# A nanobody against human prolactin-inducible protein

Our starting design is a nanobody that lies across the strands of human prolactin-inducible protein and touches it with all three binding loops, CDR1, CDR2 and CDR3.

The target: QDNTRKIIIKNFDIPKSVRPNDEVTAVLAVQTELKECMVVKTYLISSIPLQGAFNYKYTACLCDDNPKTFYWDFYTNRTVQIAAVVDVIRELGICPDDAAVIPIKNNRFYTIEILKVE

The starting binder: QVQLQESGGGLVQPGSSLRLSCAASGFTFKYRAMAWVRQAPGKGPEWVSSINHDGSNIWYATSVKGRFSISRDNPSKTLYLQMNSLRPEDSAVYYCARPTRLDDQEELEYRGQGTQVTVSS

Co-folded model of the target and the binder:
């Protein structure tokens, strides 16, 4: 019905339960139905400090041609709440010809998952 | 280490099917997303498909959607790619990959030699 949605978080996937200190993959899949591109910044926030690649922040050009997937690998020895965040930002040099829009409202999207440690 | 070993490629005619397999070891397979990537001569790597840790979510490149099917069997630590309705432009070396994050870009980690798929009349 709605083909004009700005950002759709299709999936934020992590395993529900893992052994302590064993590496896992978090996957964030994002798409838009807007006909214009947007520059997006994607990153994770955790309920406890995590180190390394977990903290990487992606910058990408999101258009309506394909969903984009983003990956983080990490491990923890404690159960953790993790938010995946998508910010629409202004940045040159990311989208072709700088043909990107920034809608006036609703430029941050997120979802939360829990990784339980056995 | 991490080892990924691909198999199942071959020389086939257009319209044929092939099933690729990837045996994985050296990591907890059931906690990791997996992917297939292909590389044709003179071209850079092309992402084909990804699957999450338990197979509940699957993603395909537009060029293969509807023709290819990714799957996994976590007990046997095996990743599969069923390729139907093969076309000459599908000819490539196919690699299975474990997605990982490196400092500057999203990166897929390959650990095998790949398996050659050649589609020609």
């Amino acid at each position: 019905q709605d083909n004009t949605r700005k950002i759709i978080i299709k999936n934020f996937d992590i395993p529900k339960s893992v052994r302590p200190n064993d590496e896992v993959t978090a996957v964030l899949a994002v798409q838009t139905e807007l006909k214009e591109c947007m520059v997006v910044k994607t990153y994770l926030i955790s309920s406890i400090p995590l180190q390394g690649a977990f903290n990487y922040k992606y910058t990408a050009c999101l258009c309506d041609d394909n969903p984009k997937t983003f990956y983080w690998d990490f491990y923890t020895n404690r159960t953790v709440q993790i938010a995946a965040v998508v910010d629409v930002i202004r940045e040159l040099g990311i989208c072709p010809d700088d043909a990107a829009v920034i809608p006036i409202k609703n430029n941050r999207f997120y979802t939360i998952e829990i990784l339980k440690v056995e | 280490q991490v080892q990924l070993q691909e198999s199942g490629g071959g020389l086939v005619q257009p319209g044929s099917s092939l099933r690729l397999s990837c045996a994985a070891s050296g990591f907890t397979f059931k906690y990791r997303a997996m992917a297939w990537v292909r590389q044709a001569p003179g071209k850079g790597p092309e992402w084909v498909s990804s699957i999450n840790h338990d197979g509940s979510n699957i993603w395909y490149a537009t060029s293969v959607k509807g023709r290819f099917s990714i799957s996994r069997d976590n007990p046997s630590k095996t990743l599969y790619l069923q390729m139907n309705s093969l076309r000459p432009e599908d000819s490539a070396v196919y690699y299975c990959a474990r997605p990982t994050r490196l400092d500057d870009q999203e990166e897929l980690e390959y650990r095998g030699q790949g398996t050659q798929v050649t589609v020609s009349s």

Numbering is sequential along each chain, with no antibody scheme. Every structure and binding effect here is computed; none is measured.

In CDR1, Y31 and A33 form backbone hydrogen bonds with target T25, while R32 makes salt bridges to target E23 and D73. In CDR2, N57 bonds to target N11 and D13, and W59 covers target V27 and A29. CDR3 reaches the target's tyrosines Y56, Y58 and Y71.

Each step modifies the parent sequence, the best design so far, and we keep its replacements only when predicted binding improves.

## CDR3 and the target's tyrosines

We begin with L102->G, and predicted binding is improved. Leucine has no lasting contact, whereas the glycine backbone hydrogen-bonds to target Y58, although binder T100 loses its bond to target D73. Glycine's flexibility may let the loop settle closer. We keep it.

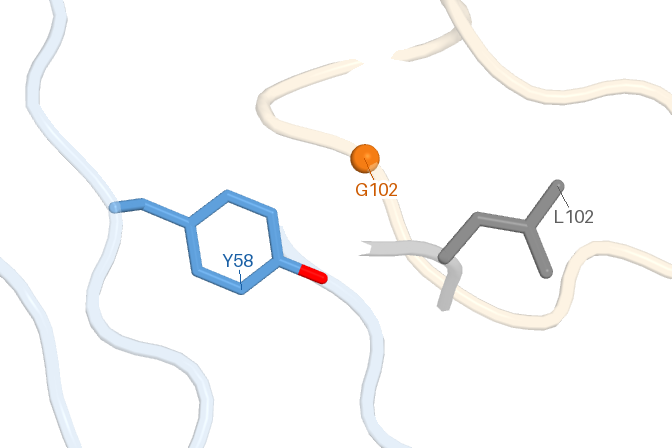
L102->G beside target Y58, with the old side chain gray, the new residue orange and target residues blue. Here and below, any dashes link polar atoms that lie close in one sampled model; only those that persist from model to model count as bonds in the text.

With G102->Y, the modelled interaction probably gets weaker. Tyrosine retains the backbone bond, leans against target Y58 and bonds to target K68. These added contacts don't explain a loss, and G102 stays.

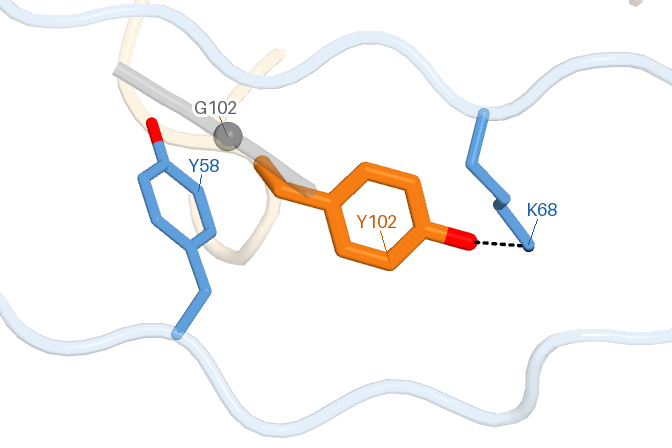
G102->Y with target Y58 and K68.

Next, Q105->R and E106->G together leave predicted binding unchanged. Neither original residue holds the target. R105 lands near the like charge of target K68, perhaps offsetting new bonds elsewhere, such as binder E107 to target Y56.

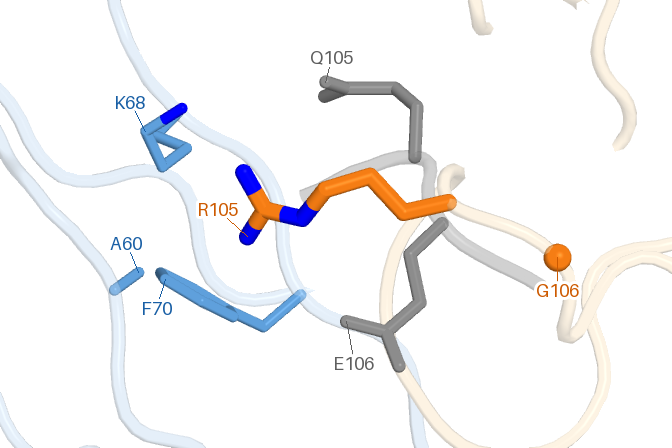
Q105->R and E106->G near target A60, K68 and F70.

What about E106->G alone? Predicted binding is greatly reduced, and the binder has no reliable placement. Since E106 makes no stable target contact, its role may be indirect, perhaps in shaping the loop.

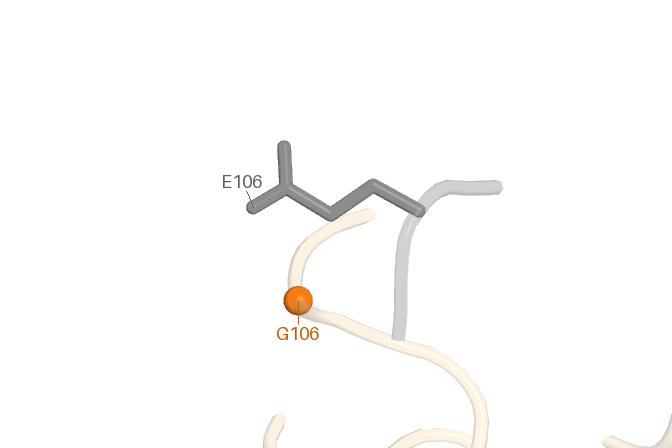
E106->G, with no target residue near enough to show.

Combining T100->R, Q105->R and E106->G leaves predicted binding about the same. Where threonine rests against target D73, arginine forms salt bridges with target E23 and D73. R105 only grazes target Y56, and G106 stays free. The charges match well, but the trio brings no net gain.

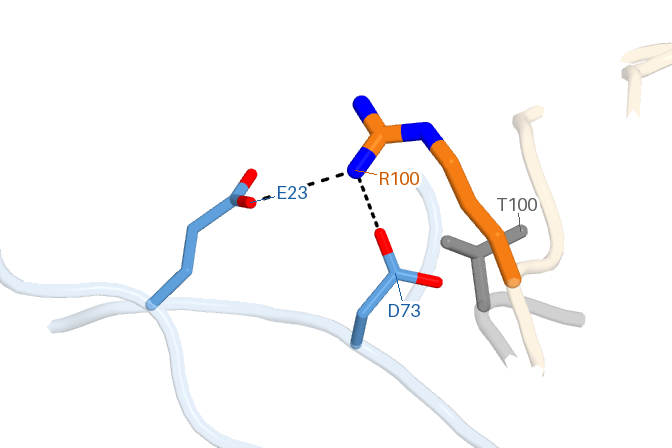
T100->R with target E23 and D73.

With just T100->R and Q105->R, predicted binding is again unchanged. Now R105 lies against target Y56, Y58 and Y71, while R100 hardly reaches the target. The two arginines may have trouble engaging at once.

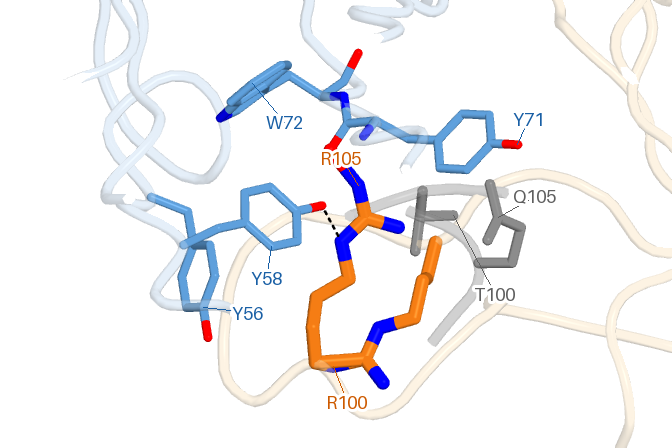
Q105->R and T100->R with target Y56, Y58, Y71 and W72.

The next step makes R101->G, G102->Y and L108->F, and the modelled interaction gets stronger. Position 101 trades side-chain contacts with target Y56 and Y58 for backbone bonds to target Y58 and Y71. Y102 nestles among target Y58, A60, K68 and F70, while position 108 remains unengaged. Glycine plausibly makes room for the neighbouring ring. All three enter the parent sequence.

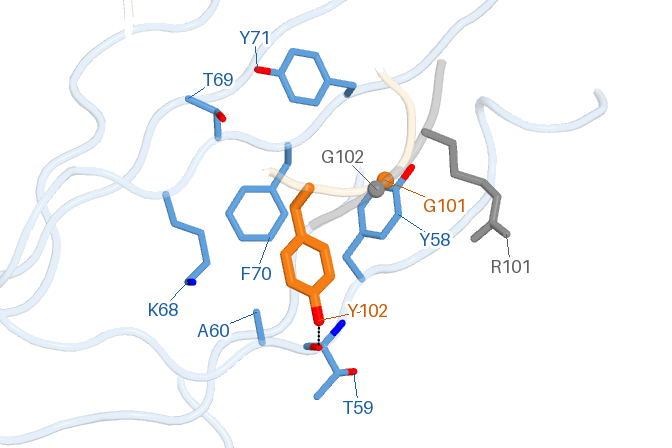
R101->G and G102->Y with target Y58, A60, K68, F70 and Y71.

## CDR1 and CDR2 alongside CDR3

When we try A33->M, H53->W and N57->I, predicted binding is sharply reduced, and no dependable pose emerges. In the parent sequence, A33 fits against target T25 and Y71, H53 against target I14 and P15, and N57 bonds to target N11 and D13. Added bulk or lost polar bonds could each be responsible.

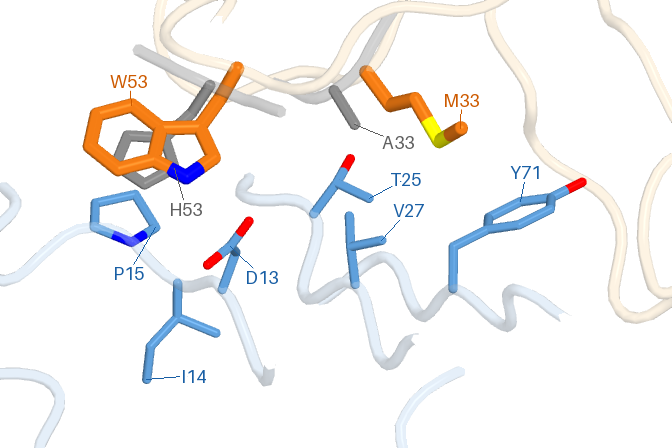
A33->M and H53->W with target I14, P15, T25 and Y71.

G101->R with Q105->R makes the modelled interaction much weaker. R101 touches target Y56 but gives up glycine's backbone bonds, and R105 finds no steady partner. CDR1 also loses bonds to target R19 and D22, suggesting that the disturbance spreads.

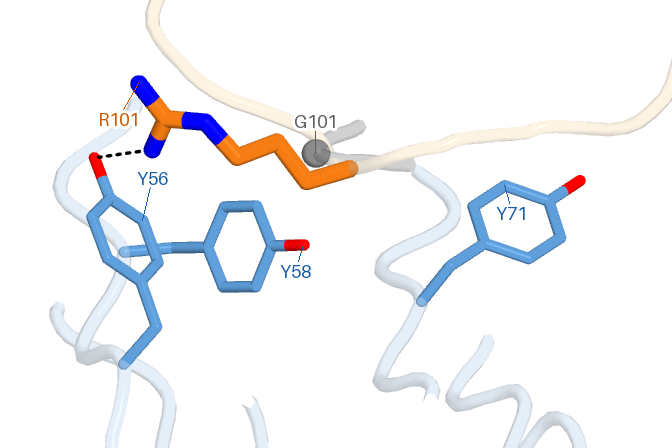
G101->R with target Y56, Y58 and Y71.

Now take N52->K and Y102->T: predicted binding is greatly reduced, leaving the pose uncertain. We remove an asparagine bonded to target D13 and a well-packed ring. Lysine might seem suited to aspartate, but we cannot separate its effect from the ring's loss.

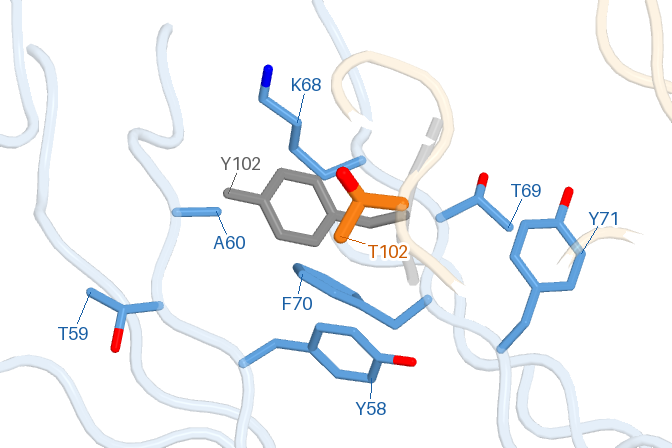
Y102->T with target Y58, A60, K68 and F70.

With Y31->M, N57->L and T100->I, the modelled interaction gets far weaker. M31 keeps the backbone pairing with target T25 but loses target R19 and D22. L57 touches target N11 and D13 without asparagine's hydrogen bonds, and position 100 stays marginal. Lost polar contacts are a likely cost.

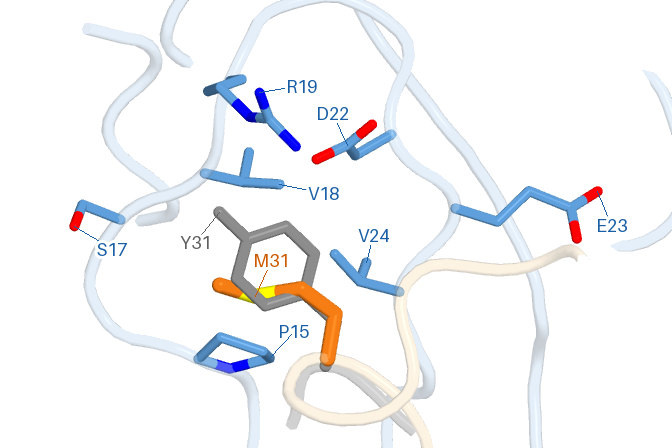
Y31->M with target P15, V18, R19, D22 and V24.

## CDR3 near the acidic patch

On its own, G101->R reduces predicted binding. Arginine lies against target Y56 and Y58, but the backbone bonds to target Y58 and Y71 disappear, as does binder R32's salt bridge to target D73. In this setting, glycine's close approach seems worth more.

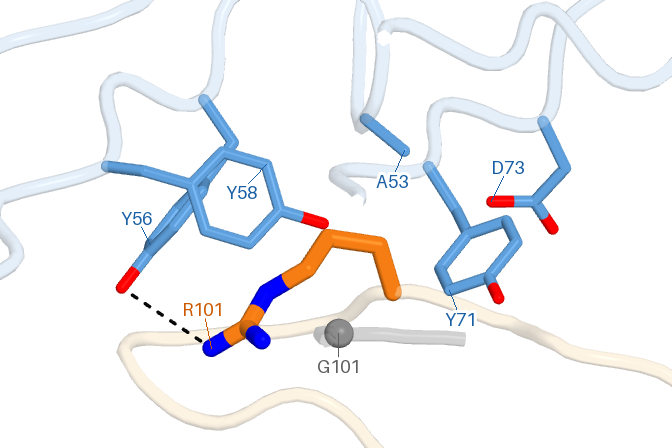
G101->R with target A53, Y56, Y58, Y71 and D73.

Pair G101->R with T100->R, and predicted binding is improved. R101 again exchanges glycine's bonds for contact with target Y56 and Y58. Where T100 only brushes the surface, R100 bridges target E23 and D73. Only T100->R separates this from the previous step, so it makes the difference here, plausibly through charge pairing. We carry both forward.

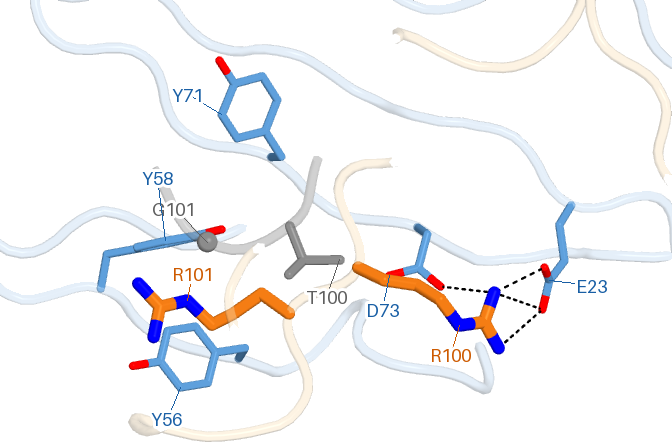
T100->R and G101->R with target E23, Y56, Y58, Y71 and D73.

## The centre and rim of the interface

After T28->N and S50->V, the modelled interaction is much weaker, with no trustworthy pose. In the parent sequence, T28 bonds to target D22 and S50 to target Y71. Valine lacks serine's hydroxyl, though either replacement could be at fault.

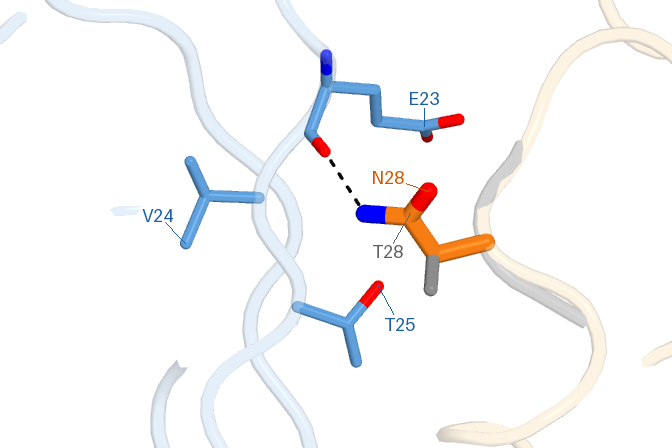
T28->N with target E23, V24 and T25.

Together, H53->W, R100->H and D104->V reduce predicted binding. Position 53 shifts from target I14 and P15 to P15 and K16, and position 104 swaps a bond to target Y56 for contact with target Y58. Histidine, shorter and mostly neutral, offers only a hydrogen bond to target D73, so the missing salt bridges may matter.

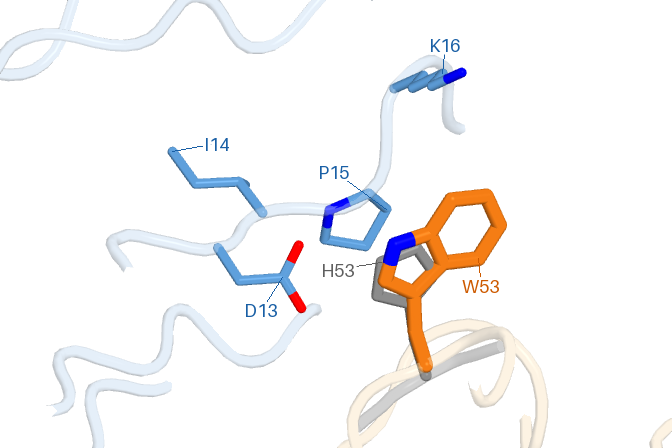
H53->W with target D13, I14, P15 and K16.

Making Y102->G, D103->G and E106->G leaves predicted binding essentially unchanged. Y102's contacts with target A53 and D73 vanish, along with D103's light touch on target Y56; position 106 remains free. These side chains appear dispensable as a group here, but the parent sequence stands.

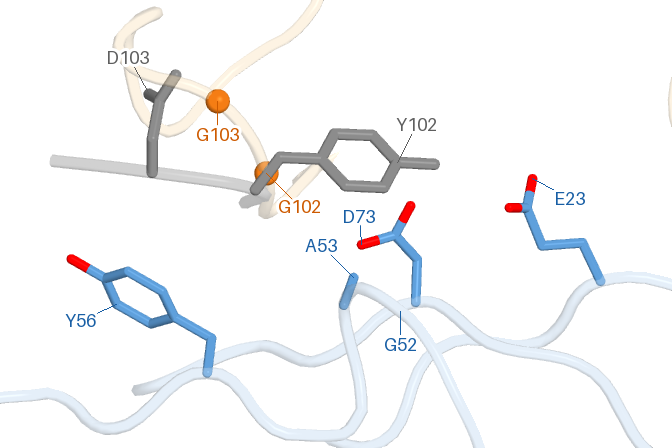
Y102->G and D103->G with target E23, G52, A53, Y56 and D73.

By itself, Q105->R makes the modelled interaction far weaker, and the binder cannot be placed with confidence. Q105 has no persistent target partner, so the contacts offer no explanation.

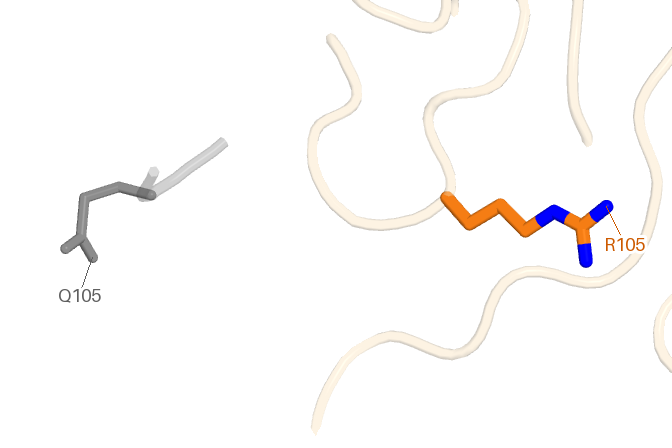
Q105->R, with no target residue near enough to show.

With A33->S and R100->Y, predicted binding is greatly reduced and the pose is unresolved. Tyrosine cannot supply arginine's charge to target E23 and D73, while serine adds polarity against target T25. Either could contribute.

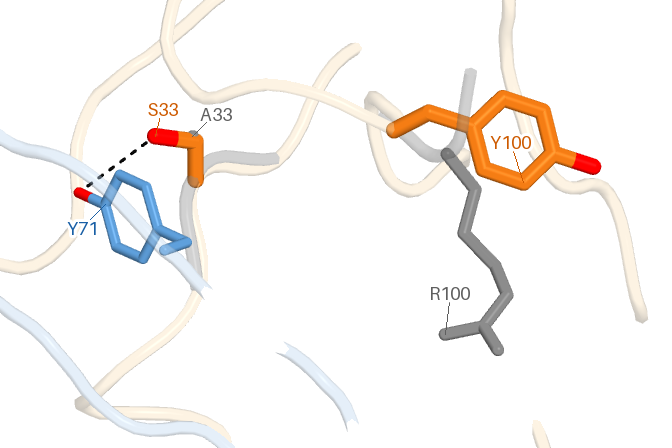
A33->S and R100->Y with target Y71.

## What this target wants

The best design comes from the step pairing T100->R with G101->R: QVQLQESGGGLVQPGSSLRLSCAASGFTFKYRAMAWVRQAPGKGPEWVSSINHDGSNIWYATSVKGRFSISRDNPSKTLYLQMNSLRPEDSAVYYCARPRRYDDQEEFEYRGQGTQVTVSS

Its net replacements are T100->R, L102->Y and L108->F, with F108 now resting on target Y71. Predicted binding is greatly improved over the start, and the interface is modelled with confidence.

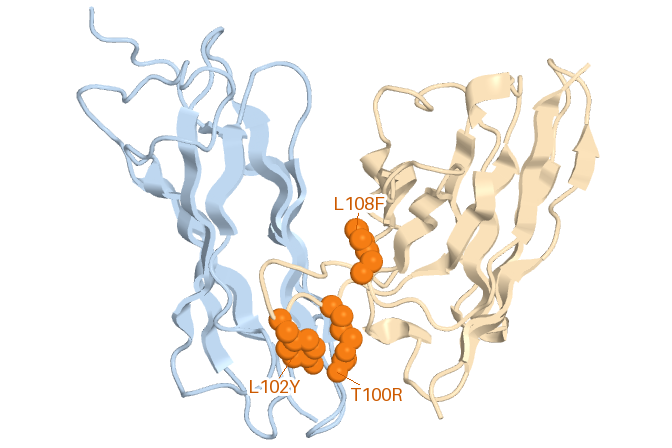
The final complex, target pale blue and binder pale orange, with side chains that differ from the start as orange spheres.

The predictions favor keeping CDR1 and CDR2 intact: aromatic Y31 and small A33 beside target V24 and T25, polar N52 and N57 at target D13, W59 over target V27 and A29, and hydroxyls at binder T28 and S50. Replacements in these loops come only in groups, so each residue's importance is an inference.

In CDR3, they favor arginine at 100, joining binder R32 at the acidic patch, together with R101 against target Y56 and Y58. Context matters: with T100 and Y102 in place, glycine does better at 101, and the value of tyrosine at 102 depends on its neighbours.

They argue against trading polar contacts for hydrophobic bulk or removing the charge at binder position 100. They also discourage Q105->R and E106->G, which are tolerated in some combinations but sharply reduce predicted binding alone, even though neither original residue steadily touches the target.